Mutating a nanobody against TusB

The target is the sulfurtransferase complex subunit TusB from an unclassified Oleiphilus.

Target sequence: MSTLHSINLPPSSKSDWETLINGLNDTDDVILIEDACYATTDLSLVNRILERIPHIYTLESDTLSRGLEPPLNKQVILCNYEMFVQLSCEHTKVISWTR

Starting nanobody, numbered sequentially along the chain: QVQLQESGGGLVQAGGSLRLSCAASGTGSSRYPMGWYRQAPGKEREFVAAILPIGITKYADSVKGRFTISRDNAKNTVYLQMNSLKPEDTAVYYCAVLRGFSPDADDALYWGQGTQVTVSS

Backbone model:
Amino acid sequence: MSTLHSINLPPSSKSDWETLINGLNDTDDVILIEDACYATTDLSLVNRILERIPHIYTLESDTLSRGLEPPLNKQVILCNYEMFVQLSCEHTKVISWTR
Amino acid sequence: QVQLQESGGGLVQAGGSLRLSCAASGTGSSRYPMGWYRQAPGKEREFVAAILPIGITKYADSVKGRFTISRDNAKNTVYLQMNSLKPEDTAVYYCAVLRGFSPDADDALYWGQGTQVTVSS
């Protein structure tokens, strides 16, 4: 069983991010959408996630629309909608972290 | 530790086809992108193709439409089907386990030993 975690909450939503990270299994994936894309600039947060799983996906349209540069960390992968659909299909379950 | 073993290289006439295989041993490699690079004599190692565990692929412009990368996660093996080969494709082909989905060779975690592909005119 594996889960795709979709999060749209900004990094300032500390409790939700802590719960997400602490609940990650090594078969899970994370995709950042909307304001969660700001997490790509938080090296500590990125590294904490990457201690659990090998990659973080960030939705390209949301990343670029916020003026964020492509991530320098190669394990943070820009993801278009086609890849997002594929990610959702490859996991048993999708959990949405939203307000 | 991951070990990579390439096979399938050889001599082929221009216009021909070859299929390269790369078997990975070791835990965790199936969760990482894998790719193919090549190095011709006197040139730097260049990106050919990469594939994510979820099957999304990326190709160098010079091989797009002619080469196809695929993977079998159960066998922990990546393949490169090379069609319509040209003398310019002559090189040592290297399999790699990649940190990310970038063509930058400096991000490879592990390299195979390489397999020679020679395309005669």

Nothing here is tested in the laboratory: all structures and all effects on binding are a model's predictions.

1. The binder's Arg31, in CDR1, forms a salt bridge with the target's Asp29, hydrogen-bonds to the backbone of Asp26 and Asp28, and rests against Thr27 and Pro54. Is glycine in place of Arg31 a gain or a loss for predicted binding? Result: Seemingly a large loss. The mutant cannot be placed on the target with confidence, probably because glycine offers this acidic patch neither charge nor side-chain hydrogen bonds. The starting design remains the incumbent, the best so far.

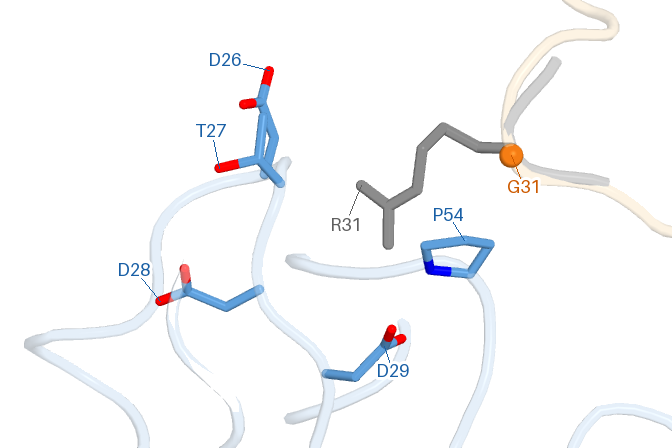
Glycine in place of Arg31, overlaid on the earlier pose near target Asp26 to Asp29 and Pro54, with the old side chain gray, the new residue orange and target residues blue. These views use one predicted model apiece and draw its polar contacts as dashes; the discussion ignores those that don't recur across predictions.

2. The binder's Ser29, in CDR1, makes no lasting contact with the target. Does valine in place of Ser29 make the binder stickier? Result: Yes, it is predicted to be stickier, and this mutant becomes the incumbent. Valine makes no lasting contact either, and the binder's Asp104 loses its salt bridge with target Lys74. The contacts do not explain the gain, though valine might steady the loop.

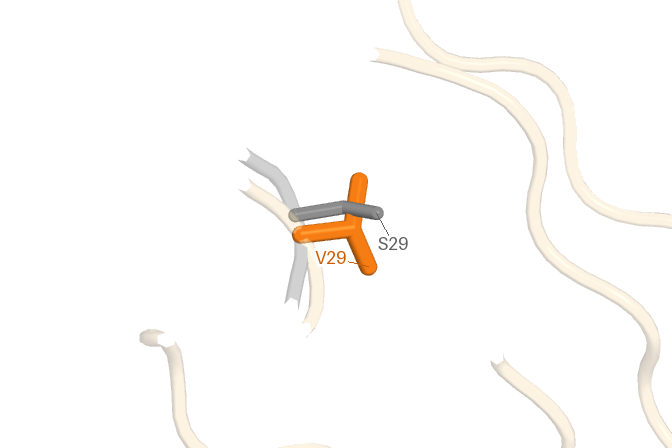
Valine in place of Ser29, with no target residue near enough to draw.

3. The binder's Gly100, in CDR3, only grazes target Lys74. Say we put arginine in place of Gly100: gain, loss, or no real change? Result: A large predicted loss, so the incumbent stays. No reliable binding arrangement emerges. A long, positive side chain may be crowded here and repelled by the lysine, or the loop may need glycine's flexibility.

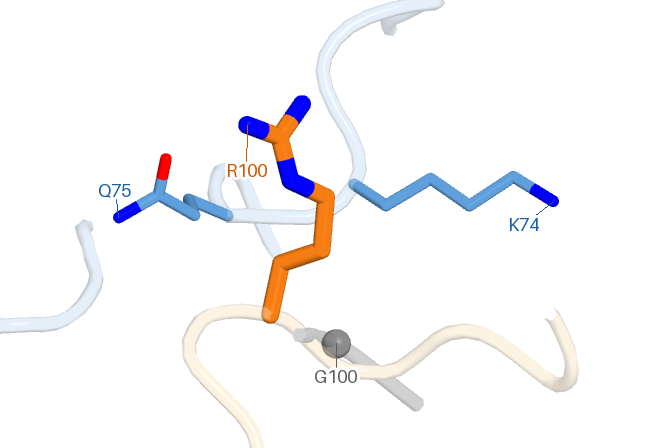
Arginine in place of Gly100, with target Lys74 and Gln75.

4. The binder's Arg99, in CDR3, lies against target Lys74 and Gln75 while its backbone hydrogen-bonds to His55. Would you call tyrosine in place of Arg99 a gain or a loss? Result: Seemingly a large loss in modelled binding, and the mutation is dropped. Tyrosine keeps the backbone bond and the Gln75 contact but leaves Lys74. That modest change suggests that something else, perhaps arginine's charge or flexibility, also matters.

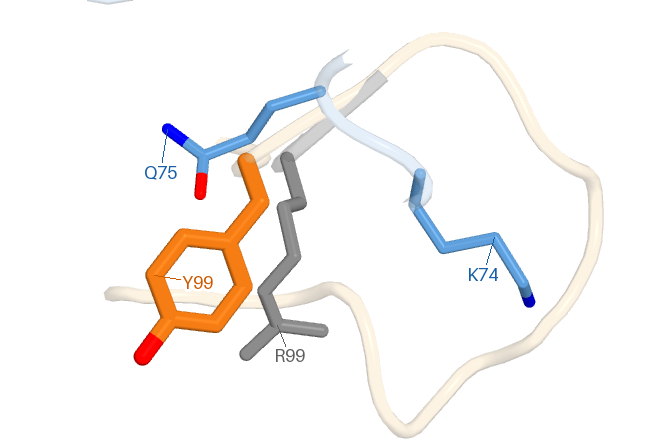
Tyrosine in place of Arg99, with target Lys74 and Gln75.

5. The binder's Leu52, in CDR2, just brushes target Ile77 and Met83. Does glycine in place of Leu52 make the binder stickier? Result: No, it is predicted to be far less sticky, and the incumbent holds. The mutant's position on the target is uncertain. Despite its light contact, leucine may fill a hydrophobic gap or brace CDR2, and glycine can do neither.

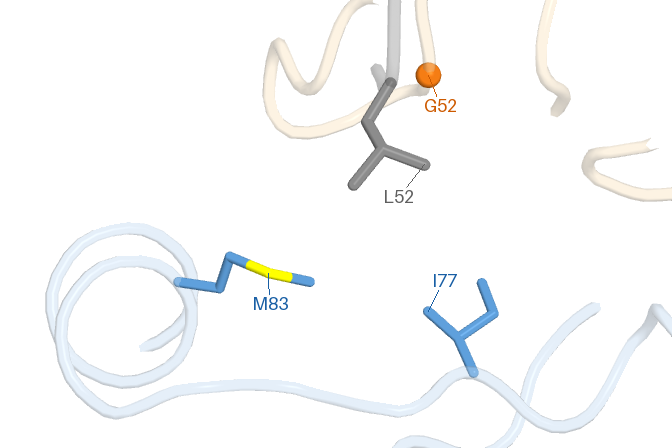
Glycine in place of Leu52, with target Ile77 and Met83.

6. The binder's Arg99 still touches target Lys74 and Gln75, with a backbone bond to His55. Say we engineer lysine in place of Arg99: gain, loss, or no real change? Result: No real change is predicted, so arginine stays. Lysine reproduces all three contacts. Taken with the tyrosine mutant, this suggests that the position suits a long, flexible, positive side chain, whichever of the two it is.

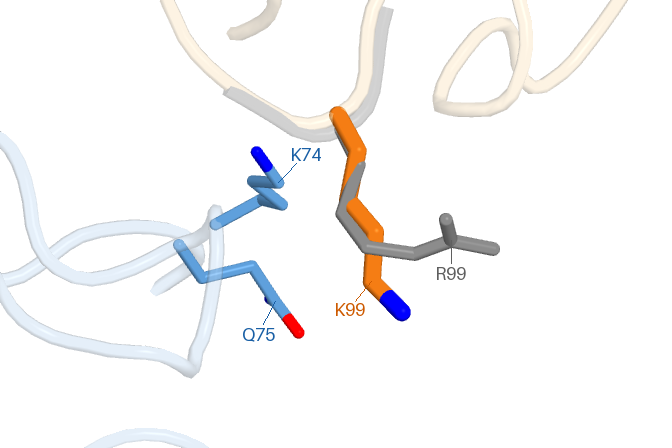
Lysine in place of Arg99, with target Lys74 and Gln75.

7. The binder's Ile56, in CDR2, sits against Met83 and Gln86 on a target helix. In your view, is phenylalanine in place of Ile56 a gain or a loss? Result: Seemingly a gain in predicted binding, making this mutant the incumbent, with Val29 and Phe56. The ring keeps the Met83 contact and trades Gln86 for Glu82. Its broad face probably covers more of the helix, and methionine is a good partner for aromatic rings.

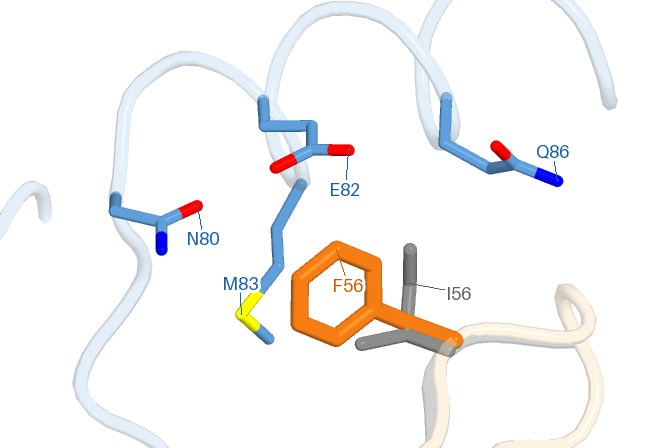
Phenylalanine in place of Ile56, with target Asn80, Glu82, Met83 and Gln86.

8. The binder's Pro33, in CDR1, rests on target His55. Does aspartate in place of Pro33 make the binder stickier? Result: No, it is predicted to be about equally sticky, and proline stays. Aspartate keeps the contact and adds a hydrogen bond to His55. The binder's Leu52 and Pro53 now meet target Ile77 and His55, respectively, and its Phe101 forms a backbone-to-backbone bond with Lys74. However, the binder's Ile54 loses its backbone bond and packing with target Gln86, and its Arg99 loses the bond to His55. These changes appear to cancel.

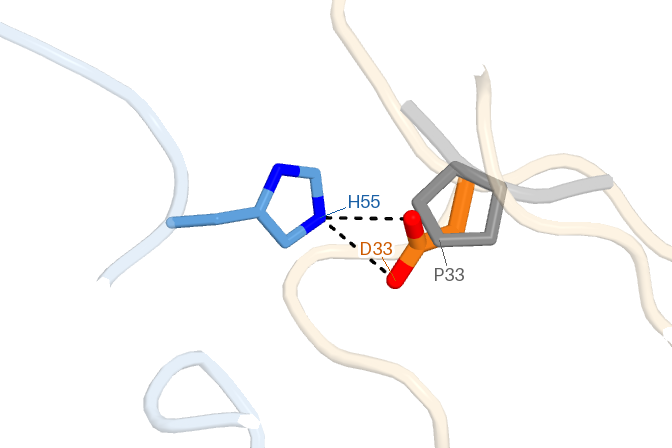
Aspartate in place of Pro33, with target His55.

9. The binder's Arg31 pairs with target Asp29, bonds to the backbone of Asp26 and Asp28, and touches Thr27 and Pro54. Suppose we put tyrosine in place of Arg31: gain, loss, or no real change? Result: A large computed loss, leaving the incumbent unchanged. Tyrosine still touches Thr27 and Pro54, but the salt bridge and both hydrogen bonds vanish. Bulk alone seems insufficient for a patch that calls for positive charge and hydrogen-bond donors.

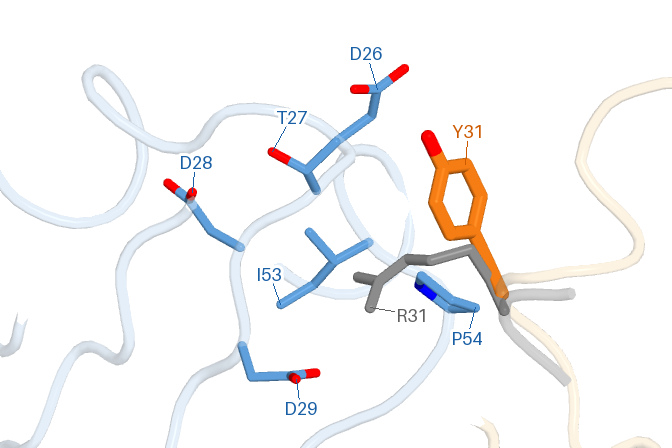
Tyrosine in place of Arg31, with target Asp26 to Asp29, Ile53 and Pro54.

10. The binder's Asp104, in CDR3, now makes only glancing contact with target Lys74. Is glutamate in place of Asp104 a gain or a loss? Result: Seemingly neither; the prediction is a wash, and aspartate stays. Glutamate also only skims Lys74. The binder's Asp106 gains a salt bridge with that lysine, while its Ile54 loses the backbone bond to target Gln86. With other acidic residues in the loop, position 104 may matter little.

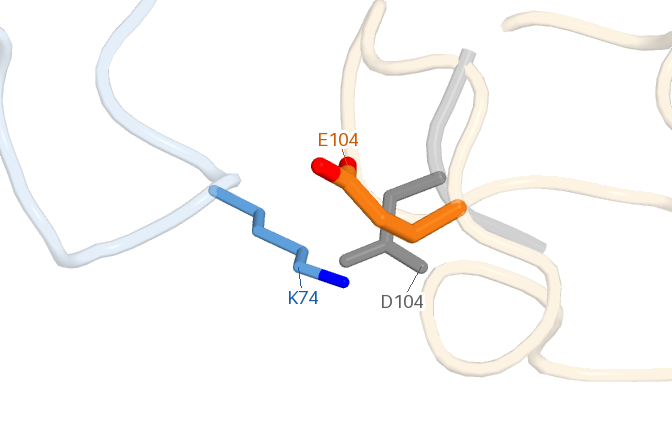
Glutamate in place of Asp104, with target Lys74.

11. The binder's Gly100 lightly touches target His55 and Lys74. Does phenylalanine in place of Gly100 make the binder stickier? Result: No, far less sticky by prediction, so glycine is kept. The ring presses on target Lys74 and Gln75, but the binder's Arg99 loses its bond to His55, its Asp107 no longer packs against Lys74, and its Ile54 no longer packs against Gln86. Since neutral phenylalanine and charged arginine both fare badly, bulk or lost backbone freedom is a likelier cause than charge.

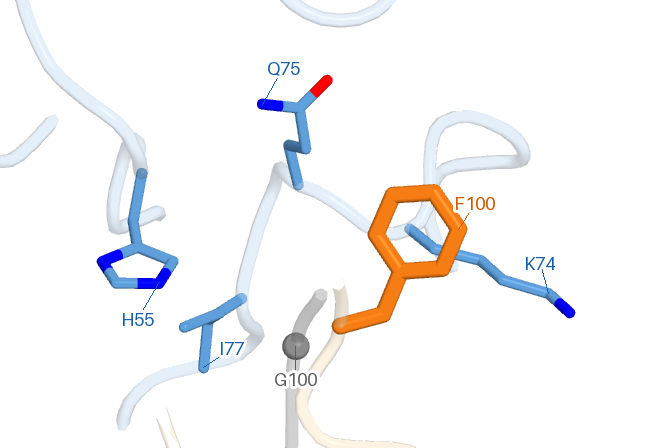
Phenylalanine in place of Gly100, with target His55, Lys74, Gln75 and Ile77.

12. With Val29 and Phe56 present, the binder's Arg31 retains its bonds to target Asp26, Asp28 and Asp29 and its contact with Thr27 and Pro54. Say we put glycine in place of Arg31 in this background: gain, loss, or no real change? Result: A large predicted loss, and the incumbent stands. Glycine merely grazes target Pro54 and His55, while the binder's Leu52 settles against Met83. The mutations already adopted apparently cannot make up for the missing polar network.

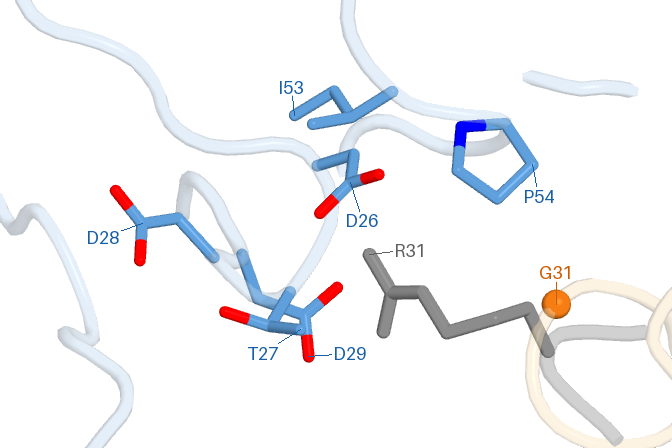
Glycine in place of Arg31, with target Asp26 to Asp29, Ile53 and Pro54.

13. The binder's Asp104 hardly reaches target Lys74. Would you judge phenylalanine in place of Asp104 a gain or a loss? Result: Seemingly neither; modelled binding is about the same, and the mutation is not adopted. The ring makes equally faint contact with Lys74. Tolerance of both an acid and an aromatic suggests that this side chain lies at the fringe of the interface.

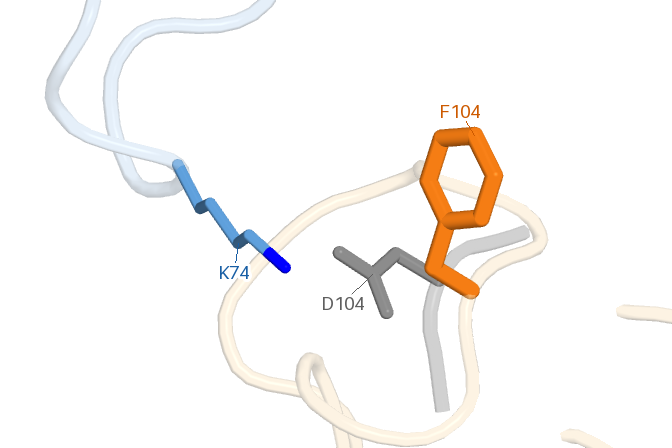
Phenylalanine in place of Asp104, with target Lys74.

14. The binder's Leu52 is in light contact with target Ile77 and Met83. Does phenylalanine in place of Leu52 make the binder stickier? Result: No, it is expected to be much less sticky, so leucine stays. The ring lies against target Tyr57 and Ile77, but packing is lost between binder Pro33 and target His55, and between binder Ile54 and target Gln86. The ring may wedge the surfaces apart. Given the glycine result, a medium-sized hydrophobic side chain seems to fit best.

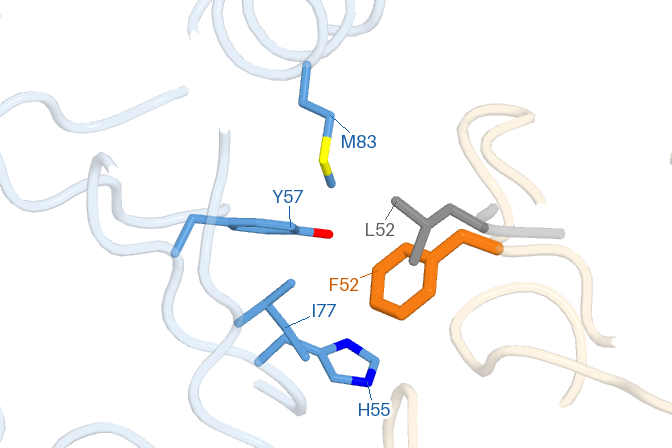
Phenylalanine in place of Leu52, with target His55, Tyr57, Ile77 and Met83.

15. The binder's Pro33 lies against target His55. Say we engineer valine in place of Pro33: gain, loss, or no real change? Result: A predicted gain, and the new incumbent carries Val29, Val33 and Phe56. Valine keeps the packing and adds a backbone hydrogen bond to His55. The binder's Leu52 closes on target Ile77, though its Ile54 loses the backbone bond to Gln86. Replacing proline frees a backbone NH, but aspartate does that too without a gain, so valine's compact, nonpolar side chain probably contributes.

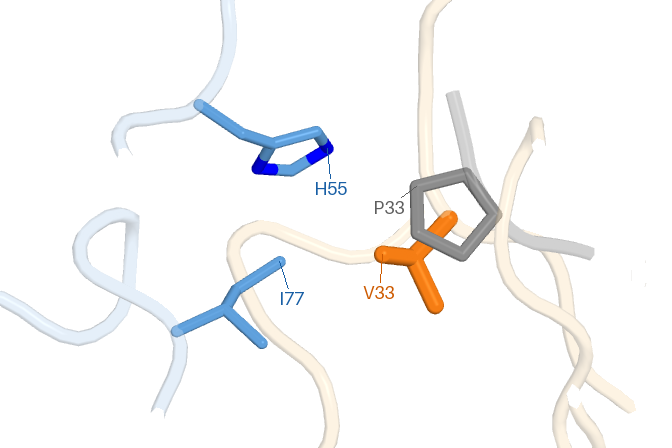
Valine in place of Pro33, with target His55 and Ile77.

16. The binder's Ala105, in CDR3, has no persistent contact with the target. Is proline in place of Ala105 a gain or a loss? Result: Seemingly neither; the prediction is a wash, and alanine stays. Proline also stays clear of the target. The salt bridge between binder Asp104 and target Lys74, which has reappeared in the incumbent, is lost, further suggesting that it is dispensable.

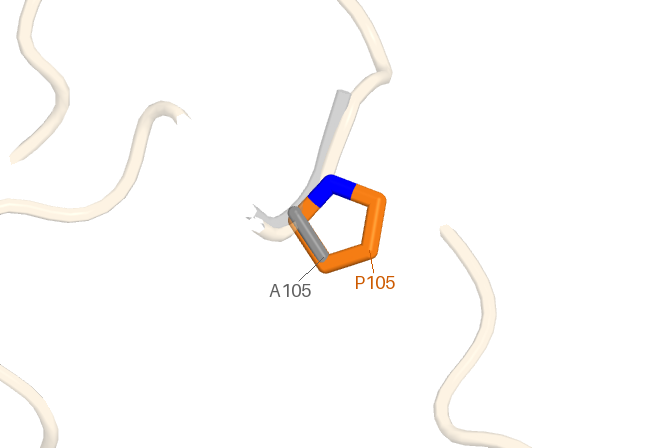
Proline in place of Ala105, with no target residue near enough to draw.

17. The binder's Gly100 skims target His55 and Lys74. Does leucine in place of Gly100 make the binder stickier? Result: No, it is predicted to be far less sticky, and the incumbent remains. Leucine meets target Lys74 and Gln75, but binder Leu52 stops packing against Ile77 and binder Asp107 against Lys74. As with phenylalanine, the added side chain seems to gain local contact by disturbing the wider fit.

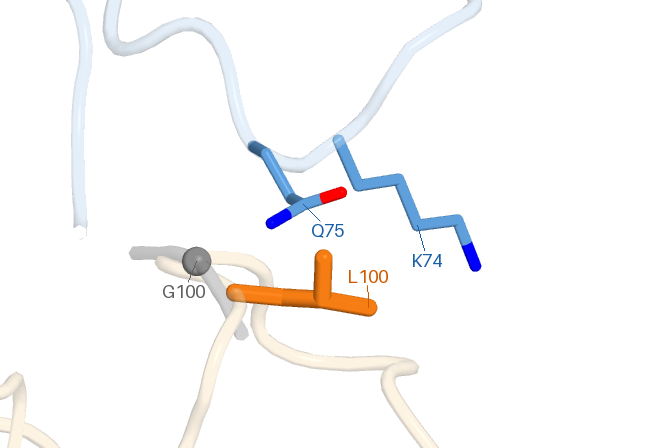
Leucine in place of Gly100, with target Lys74 and Gln75.

The best design overall has valine in place of Ser29, valine in place of Pro33 and phenylalanine in place of Ile56. Its interface is modelled with confidence, and it is predicted to bind far better than the starting nanobody.

Final sequence: QVQLQESGGGLVQAGGSLRLSCAASGTGVSRYVMGWYRQAPGKEREFVAAILPIGFTKYADSVKGRFTISRDNAKNTVYLQMNSLKPEDTAVYYCAVLRGFSPDADDALYWGQGTQVTVSS

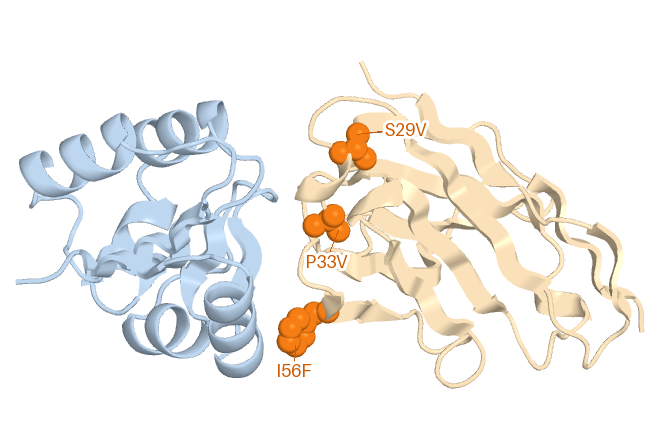
The whole final complex, with the target pale blue, the binder pale orange and the side chains that differ from the start as orange spheres.

What does TusB want from a binder? The predictions favor arginine at binder position 31, supplying charge and hydrogen bonds to the target's Asp26 to Asp29 patch. Target His55 makes hydrogen bonds with the binder's backbone at positions 33 and 99, where the favored side chains are compact, nonpolar valine and long, positive arginine or lysine, respectively. Medium-sized leucine suits binder position 52 beside target Ile77, and an aromatic ring suits position 56 against the helix bearing Glu82, Met83 and Gln86. Valine is favored at binder position 29, for reasons the contacts leave open.

Other binder residues contribute contacts, though no mutant tests them: Ile54 lies along the same helix, Tyr32 meets target Pro54, Phe101 meets Ile77, and Asp107 forms a salt bridge with Lys74. Binder positions 104 and 105 tolerate the changes tried. The predictions argue against removing the binder's Arg31, putting tyrosine at 99, swapping Leu52 for something much smaller or bulkier, and replacing Gly100 with a large side chain, even when that creates new contacts.